# Side-chain changes in an antibody against the toxin RelG

The target is RelG, the toxin of a bacterial toxin–antitoxin pair, and the binder is an antibody Fv.

Target sequence: MRAQGHPWKLEFRAGAQRALEGLAQRNPHIASKLIQKIQWLRKNVDSIRHEKLRGREEYSLHFGQYRVLYELDWTQQRIVIVRVGAHNAAYRG

Starting heavy and light chains: VH: QVQLVQSGAEVKETGESLNISCKVSGNSFSGPFISWVRQMPGNGLEWMGRIDLDDSVTNYRPSFQGHVTISADKSTSTAYLQWRSLKASDTAMYYCARLSLFILHLLKDDPTDNIWGQGTMVTVSS VL: EIVMTQSPLTLPVTPGAPASISCRSSQSVLQLAGKILLDWYLQKPGQSPQLLIYLLSNRASGVPDRFSGSGSGTDFTLKISRVEAEDVGVYYCMQAGKPPDFGQGTRLEIK

Predicted structure:
């Protein structure tokens, strides 16, 4: 059977990209795990229960003390990574 | 499709200022970074720096820091490369590009976002 | 900053023959999430550079399977199994980190 549709597109807000870049320089192992978690998200968007932040448009992924905040565009099948940071820092803003 | 369209070729004299541009045109998928790459005559490619079009945060290769200015106008989706005082050694082809680097590169299975402008030739006579 | 050193700088090849381009880095190229950030670009005469191979060994869209990349650590190789006339141009390796660093280029020529 032929799969329908295209893989979800992944985009980063520049601040989120810069945060991941900084983390990769300071702690490559944690950065690698967060990258794998984001790739897992991309592959499983339709099947997972997304954790929405109260009063915000963003959803969150957790890895240890780190959070990845993201938005979903179901029309374009696009994930936008909005913020990456340690637990308390990721919620600011 | 997204395109990077650069300003036209420039012929200048040493000491003159210059500002060349790179406009993101087409139906823009928000890809915020534009890099500038220099190619001196008969030489290879050199990454100069990048700018985030959303908030104008820049990163420079240290050897270019202070020698050129990278800036942007978010309202027109345009990045700029600027010289206050050109030198003969600034003679080169200058490309703008959206590059799949570092983190973004690892997260995309197919780097369809690797897009280059057509180049701007800058000739500086002494 | 990582110095990327290519050899040879000029590579004349008979049509149909194999070609091999070496790229050596001054320190190990960054590896994250099991991927090595080493790319190859081709700049055909009069054109902007275009991505050829990404993340060591993956061909970019539209790149023929006669192109392959390999290597590890500091030693990387681009191979063309059978060179065609359309393959003429300058090949650059690049470590795709922050900041990125290009090799000095290898000009492939048909003789």
């Amino acid at each position: 059977m032929r799969a329908q549709g295209h893989p979800w597109k992944l985009e980063f807000r520049a601040g989120a990209q810069r945060a991941l870049e900084g983390l990769a320089q300071r702690n490559p192992h944690i950065a690698s795990k967060l990258i794998q978690k984001i790739q897992w998200l991309r592959k499983n968007v339709d099947s997972i229960r997304h954790e929405k932040l109260r009063g915000r448009e963003e959803y969150s992924l957790h890895f240890g003390q780190y959070r990845v905040l993201y938005e979903l565009d179901w029309t374009q099948q696009r994930i936008v990574i909005v913020r990456v940071g340690a637990h308390n820092a990721a919620y600011r803003g | 499709q997204v395109q990077l369209v650069q300003s036209g070729a420039e012929v200048k004299e040493t000491g003159e200022s210059l500002n060349i541009s790179c406009k993101v045109s087409g139906n823009s998928f928000s890809g915020p970074f534009i890099s500038w790459v220099r190619q001196m005559p008969g030489n290879g490619l050199e990454w100069m720096g990048r700018i985030d079009l959303d908030d104008s945060v820049t990163n420079y290769r240290p050897s270019f820091q202070g020698h050129v200015t990278i800036s942007a106008d978010k309202s027109t989706s345009t990045a700029y490369l600027q010289w206050r005082s050109l030198k003969a050694s600034d003679t080169a082809m200058y490309y703008c590009a959206r590059l799949s680097l570092f983190i973004l590169h690892l997260l995309k299975d197919d780097p369809t976002d690797n897009i280059w402008g057509q180049g701007t030739m800058v000739t500086v006579s002494s | 900053e990582i110095v990327m050193t290519q050899s040879p700088l000029t590579l004349p090849v008979t049509p149909g023959a194999p070609a091999s381009i070496s790229c050596r880095s001054s320190q190990s190229v960054l590896q994250l999430a099991g991927k090595i950030l080493l790319d190859w670009y081709l700049q055909k005469p009069g054109q902007s550079p275009q991505l050829l191979i990404y993340l060591l060994s993956n061909r970019a869209s539209g790149v023929p399977d006669r192109f392959s990349g390999s290597g590890s650590g500091t030693d990387f190789t681009l191979k063309i199994s059978r060179v065609e006339a359309e393959d003429v141009g300058v090949y650059y390796c690049m470590q795709a980190g922050k900041p990125p660093d290009f090799g000095q280029g290898t000009r492939l020529e048909i003789k």

The site on RelG spans a helical stretch from A14 to Q25, another from P28 to R42, the strand residues L10 and F12, and the loop residue R13. Antibody residues are always marked heavy or light and are numbered sequentially along each chain. Unmarked residues belong to RelG.

All structures and shifts in binding described here come from computer modelling, and none has been measured. Each variant is built on the current lead, the best design so far, and compared with it.

## Light K98→M

Light K98, in CDR-L3, forms a salt bridge with E21. What follows from swapping it for uncharged methionine?

Prediction: The change is expected to enhance affinity, and the variant becomes the current lead. Methionine gives up the bridge and makes a backbone hydrogen bond with Q25. Heavy R50 already pairs with E21, so a second positive charge may be unnecessary.

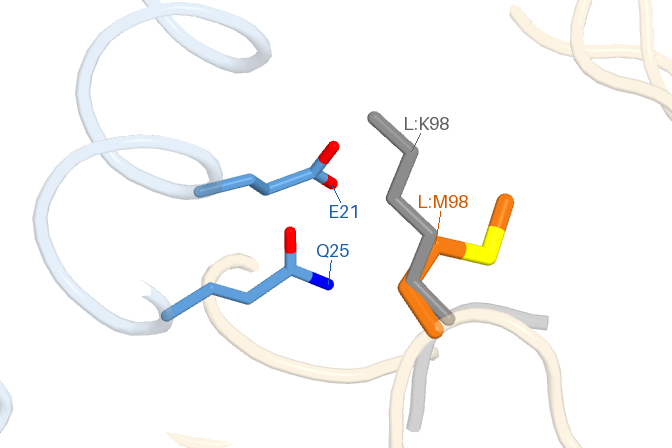
Light K98→M beside E21 and Q25, with the old side chain gray, the new one orange and target residues blue. Throughout, dashed lines are the polar contacts of just the one model drawn; only those that persist from model to model count as bonds in the text.

## Heavy V57→D

Heavy V57, in CDR-H2, rests against R18. How does an acid fare here?

Prediction: The variant ranks worse, although aspartate keeps the contact and adds a salt bridge to R18. Heavy D52 and heavy D55 already engage that arginine, so another acid may crowd the region with negative charge.

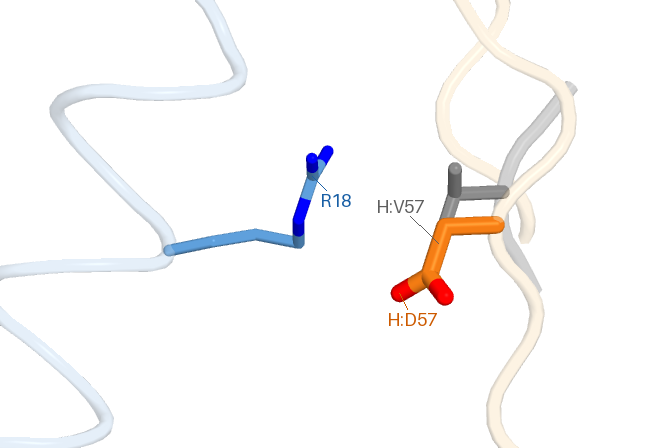
Heavy V57→D next to R18.

## Heavy R50→K

Heavy R50, in CDR-H2, is paired with E21. Is lysine equivalent?

Prediction: The swap is predicted to be deleterious. Lysine still bridges to E21, and heavy L104 gains contact with Q17. Charge alone seems insufficient, perhaps because arginine reaches farther and offers more hydrogen-bonding options.

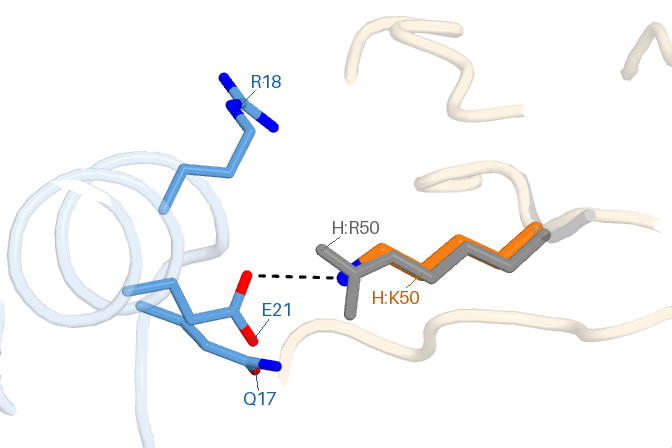
Heavy R50→K with Q17, R18 and E21.

## Heavy R50→H

What if histidine replaces the same arginine opposite E21?

Prediction: Expected affinity falls sharply. Histidine, shorter and mostly uncharged, makes no lasting target contact. Heavy D52 and heavy D55 lose their bridges to R18, and light M98 loses its bond to Q25, suggesting that the arginine steadies the surrounding interface.

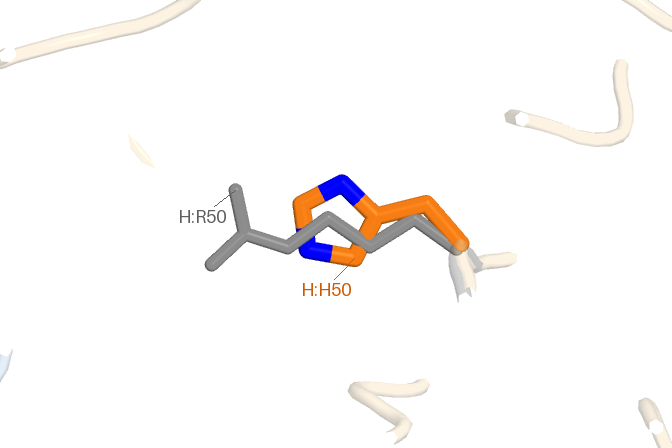
Heavy R50→H, with the old binder laid onto the new pose and no target residue near enough to draw.

## Light M98→H

Light M98 makes a backbone hydrogen bond with Q25. What does an imidazole ring do in its place?

Prediction: The change is predicted to be neutral, so methionine stays. Histidine keeps the bond and lies against E21, while heavy F33 picks up A14 and heavy F102 picks up L20. Either largely uncharged side chain appears to serve.

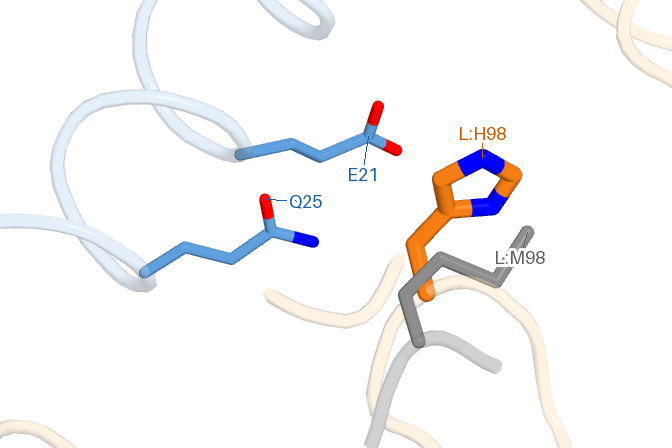
Light M98→H near E21 and Q25.

## Light L32→H

Light L32, in CDR-L1, sits against P28. How is histidine received there?

Prediction: It is expected to reduce affinity. Histidine touches P28 and S32, but backbone hydrogen bonds from light A33 to S32 and heavy L107 to R42 disappear, and the bond to Q39 passes from heavy L106 to heavy L107. The polar ring may fit the nonpolar proline less well and displace neighboring loops.

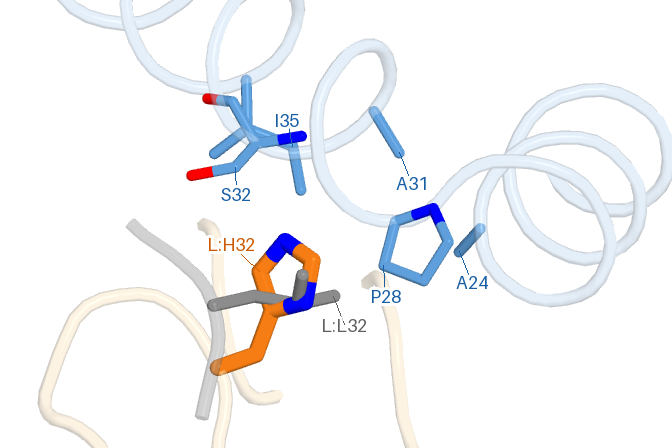
Light L32→H among A24, P28, A31, S32 and I35.

## Heavy F102→L

Heavy F102, in CDR-H3, covers E21, A24 and Q25. Does the size of this side chain matter?

Prediction: The variant ranks about level, and phenylalanine is retained. Leucine touches only E21, but heavy I103 gains Q17 and light L30 gains P28, which may offset the loss.

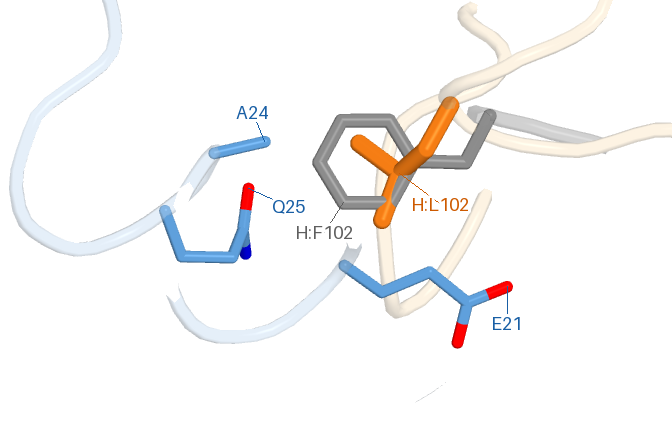
Heavy F102→L facing E21, A24 and Q25.

## Heavy D55→E

Heavy D55, in CDR-H2, forms a salt bridge with R18. What comes of lengthening it by one carbon?

Prediction: The change is predicted to be beneficial and joins the current lead. The bridge persists, while heavy F33 now contacts A14 and light M98 contacts E21. Extra reach may let the charges pair while nearby residues settle closer.

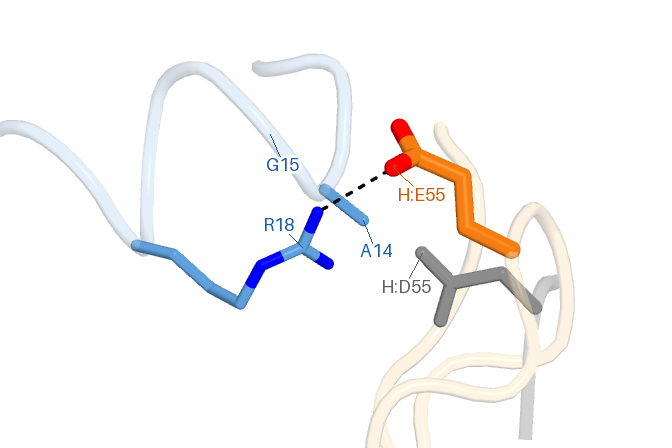
Heavy D55→E with A14, G15 and R18.

## Heavy V57→D / heavy I103→L / light A60→L

Heavy V57 touches R18, and heavy I103, in CDR-H3, lies against F12, L20 and I35. Light A60, in CDR-L2, has no regular target contact. How do these changes fare together?

Prediction: The combination ranks worse. The aspartate bridges to R18, heavy L103 touches F12 and Q17, and light L60 stays off the target. Heavy L106 loses its backbone bond to Q39. The aspartate is a plausible cause, having also ranked worse alone.

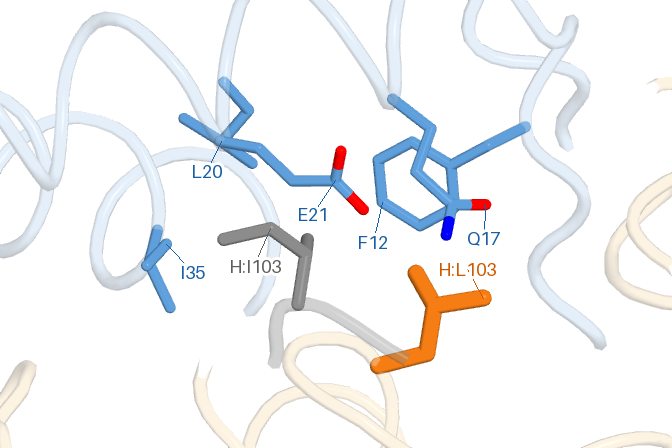
Heavy I103→L with F12, Q17, L20, E21 and I35.

## Heavy L107→S

Heavy L107, in CDR-H3, nestles among L10, F12, I35, I38 and Q39 and makes a backbone hydrogen bond with R42. What happens with a small, polar serine?

Prediction: Expected affinity is essentially unchanged, and leucine stays. Serine holds no consistent contact, and heavy F102 loses A24. The contacts do not explain why so much packing can go at no apparent cost.

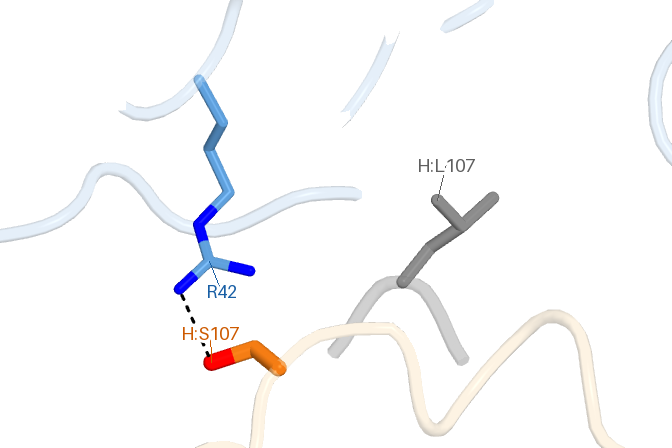
Heavy L107→S near R42, with the old binder laid onto the new pose.

## Heavy G31→F / heavy F33→L / heavy L107→Y

In CDR-H1, heavy G31 grazes F12 and heavy F33 lies across A14, Q17 and R18. Heavy L107 occupies the hydrophobic patch around F12 and I35. What does this redistribution of aromatic rings do?

Prediction: It is expected to reduce affinity greatly. Heavy F31 finds no stable contact, heavy L33 keeps only Q17, and heavy L106 loses its bond to Q39. Tyrosine retains the leucine's contacts and adds a hydrogen bond to the I35 backbone. Thinner coverage of A14 and R18 may contribute, but no change is isolated.

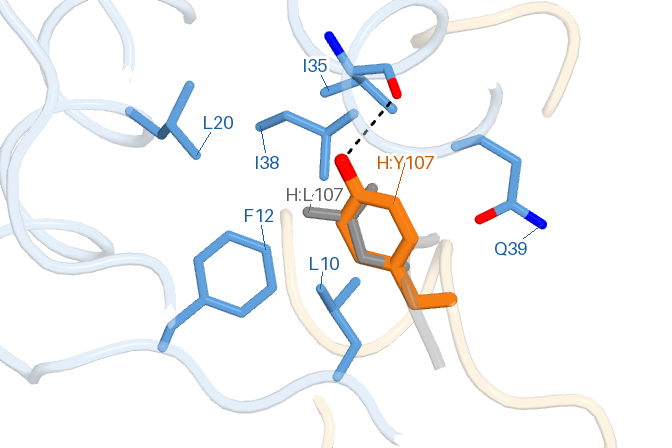
Heavy L107→Y among L10, F12, L20, I35, I38 and Q39.

## Heavy D52→W / heavy F102→K / light A33→H

Heavy D52, in CDR-H2, touches A14 and bridges to R18, while heavy F102 contacts E21 and A24. Light A33, in CDR-L1, meets S32 and Q36, with a backbone bond to S32. What is the joint effect?

Prediction: The set is predicted to be deleterious. Tryptophan touches A14 and Q17 without the bridge, and heavy F33 loses A14, Q17 and R18. Lysine makes no lasting contact, while histidine keeps Q36 and the S32 bond. The bulky tryptophan may displace heavy F33, though the other changes could share responsibility.

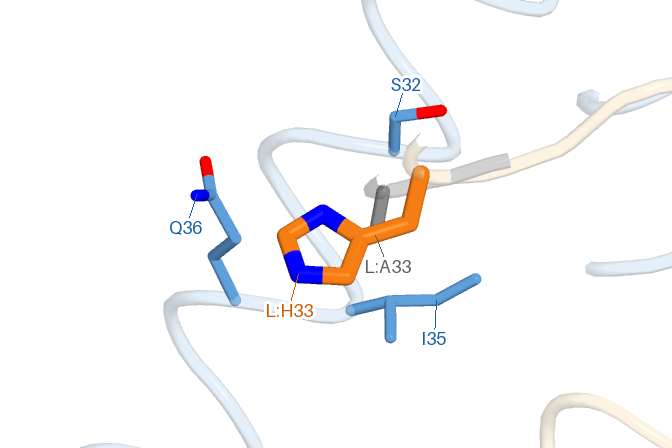
Light A33→H beside S32, I35 and Q36.

## Heavy I103→L

Heavy I103 contacts F12, L20 and I35. What does its isomer do alone?

Prediction: The ranking hardly moves, and isoleucine is kept. Leucine holds F12 and L20 and trades I35 for Q17. This patch seems to accept either branching pattern, making the change an unlikely cause of the earlier combination's decline.

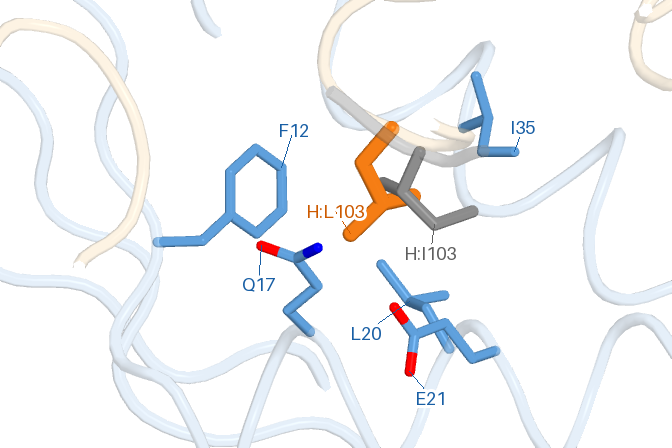
Heavy I103→L alongside F12, Q17, L20, E21 and I35.

## Heavy F29→D

Heavy F29, in CDR-H1, leans on R78 and V80. How does aspartate compare?

Prediction: Affinity is expected to drop. Aspartate forms no bridge with R78 and only brushes E11, although light A33 gains I35. Lost nonpolar packing and a nearby like charge probably both count against it.

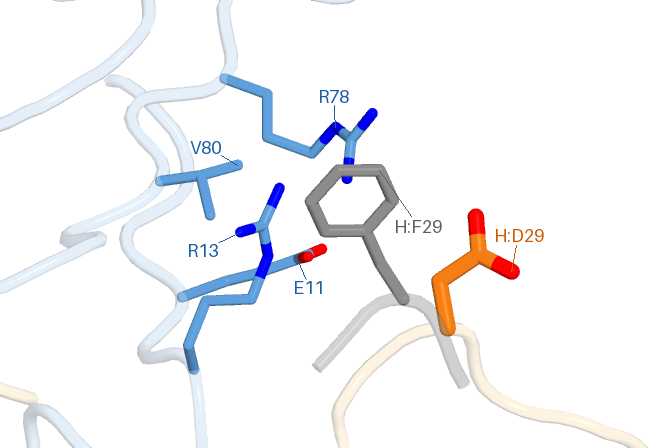
Heavy F29→D with E11, R13, R78 and V80.

## Heavy F33→S / heavy L106→N / heavy D109→Y

Heavy F33 spans A14, Q17 and R18. In CDR-H3, heavy L106 touches I35 and makes a backbone bond with Q39, and heavy D109 pairs with R42. What results from replacing them together?

Prediction: The variant ranks far worse. Its placement on RelG is too uncertain for new contacts to be described. Removing packing and a charge pair at once may leave too little anchorage, but the individual effects cannot be separated.

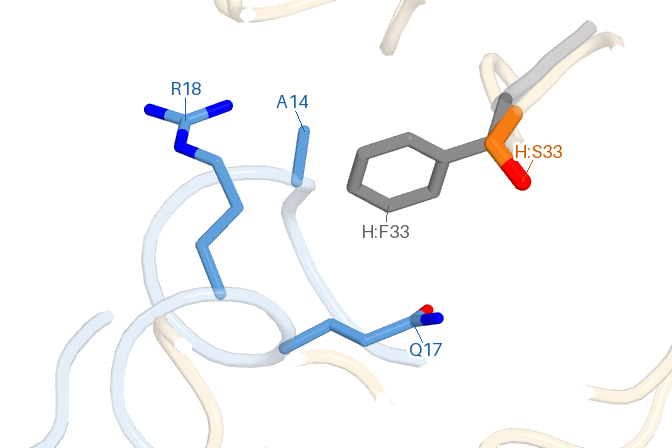
Heavy F33→S near A14, Q17 and R18, with the variant laid onto the earlier design's pose.

## Heavy K108→T

Heavy K108, in CDR-H3, only skims L10, E11 and R42. What does a short, uncharged threonine do?

Prediction: The effect is predicted to be neutral, and lysine remains. Threonine grazes L10 and R42, and light A33 gains I35. Neither side chain engages much, which probably explains the tolerance.

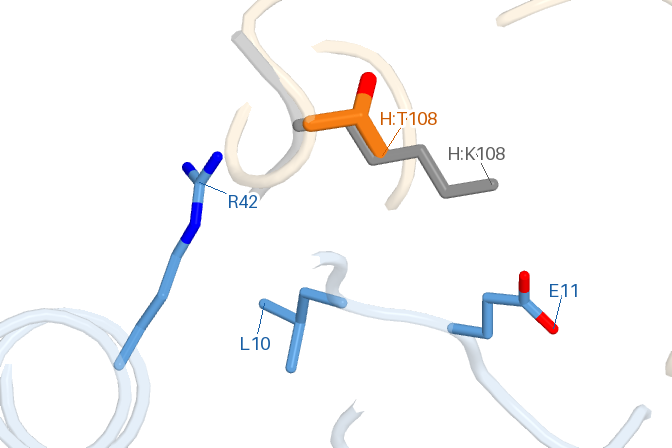
Heavy K108→T close to L10, E11 and R42.

## Heavy F33→W / heavy D52→H / heavy L101→D

Heavy F33 covers A14, Q17 and R18, and heavy D52 touches A14 and pairs with R18. Heavy L101, in CDR-H3, has no consistent target contact. How does this combination rank?

Prediction: It ranks better and becomes the current lead. Tryptophan keeps the packing, and both it and heavy D101 hydrogen-bond to Q17, though the aspartate sits near the like-charged E21. Histidine touches A14. Neither heavy H52 nor heavy E55 bridges to R18, and light M98 loses its Q25 bond. However, heavy V57 and heavy E55 now contact A14, the glutamate bonding to its backbone. The new interactions around A14 and Q17 seem to outweigh the losses, with no single change earning the credit.

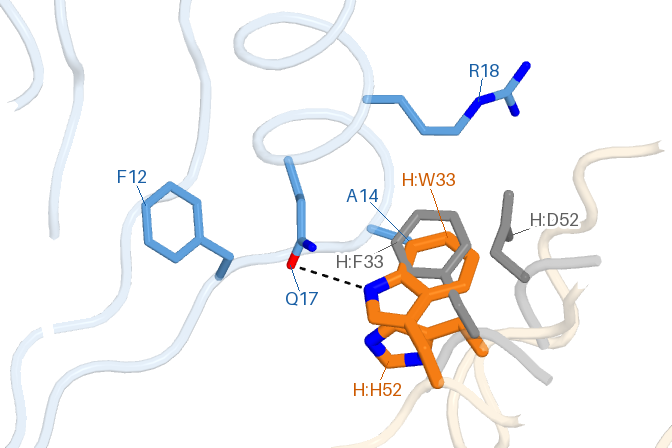
Heavy F33→W / heavy D52→H with F12, A14, Q17 and R18.

## Heavy R50→G / heavy L107→W / light G97→P

Heavy R50 pairs with E21, heavy L107 sits in the hydrophobic patch with a backbone bond to R42, and light G97, in CDR-L3, grazes Q25. What do these changes bring?

Prediction: A large loss of affinity is expected. Glycine has no steady contact, tryptophan keeps the packing but loses the R42 bond, and proline still just grazes Q25. Heavy W33 loses A14 and R18, and heavy V57 loses R18. Removing the arginine is a likely contributor, given how its single replacements fare.

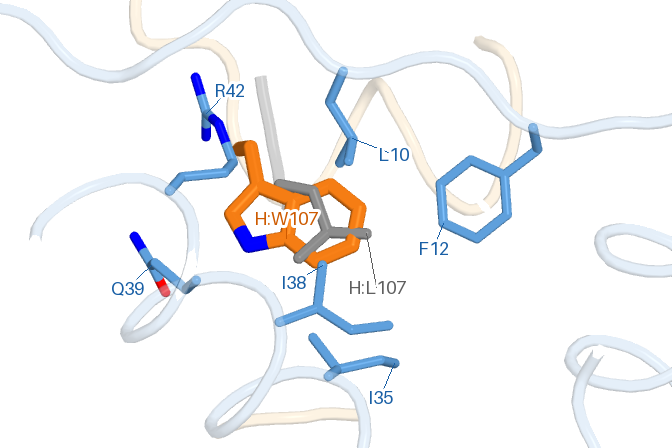
Heavy L107→W among L10, F12, I35, I38, Q39 and R42.

## The resulting design

The best design overall carries light K98→M / heavy F33→W / heavy D52→H / heavy D55→E / heavy L101→D. It ranks far better than the start, and its interface is modelled with confidence.

Final sequences: VH: QVQLVQSGAEVKETGESLNISCKVSGNSFSGPWISWVRQMPGNGLEWMGRIHLDESVTNYRPSFQGHVTISADKSTSTAYLQWRSLKASDTAMYYCARLSDFILHLLKDDPTDNIWGQGTMVTVSS VL: EIVMTQSPLTLPVTPGAPASISCRSSQSVLQLAGKILLDWYLQKPGQSPQLLIYLLSNRASGVPDRFSGSGSGTDFTLKISRVEAEDVGVYYCMQAGMPPDFGQGTRLEIK

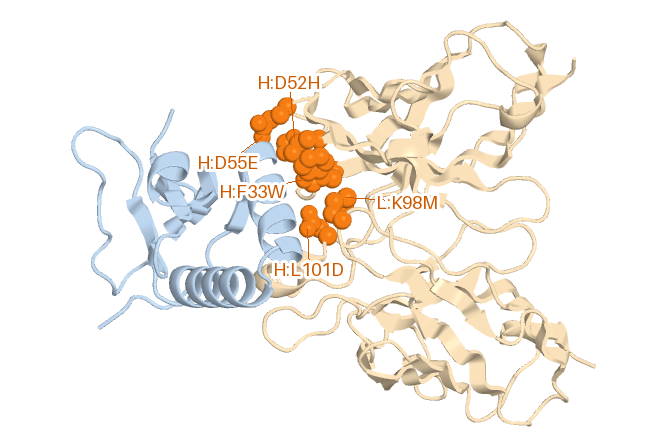
The whole final complex, with RelG pale blue, the antibody pale orange and side chains that differ from the start as orange spheres.

## What RelG wants from a binder

The predictions favor arginine at heavy 50, paired with E21; even lysine falls short. Nearby, light 98 does better with methionine or histidine than with lysine. Around A14, Q17 and R18, they favor heavy W33, H52 and D101 as a set, with glutamate at heavy 55 and valine at heavy 57. Salt bridges to R18 appear dispensable in that arrangement.

Nonpolar side chains are preferred at light 32, against P28, and at heavy 29. Heavy I103, L106 and L107 cover the hydrophobic surface around F12, L20 and I35, with backbone bonds to Q39 and R42. Contact need not mean dependence, however: leucine at heavy 102 or 103, serine at heavy 107 and threonine at heavy 108 are each predicted to be neutral.

The modelling argues against replacing heavy R50, placing aspartate at heavy 29 or 57, or putting histidine at light 32. Shrinking heavy 33 and enlarging heavy 107 also warrant caution, although both appear only within combinations.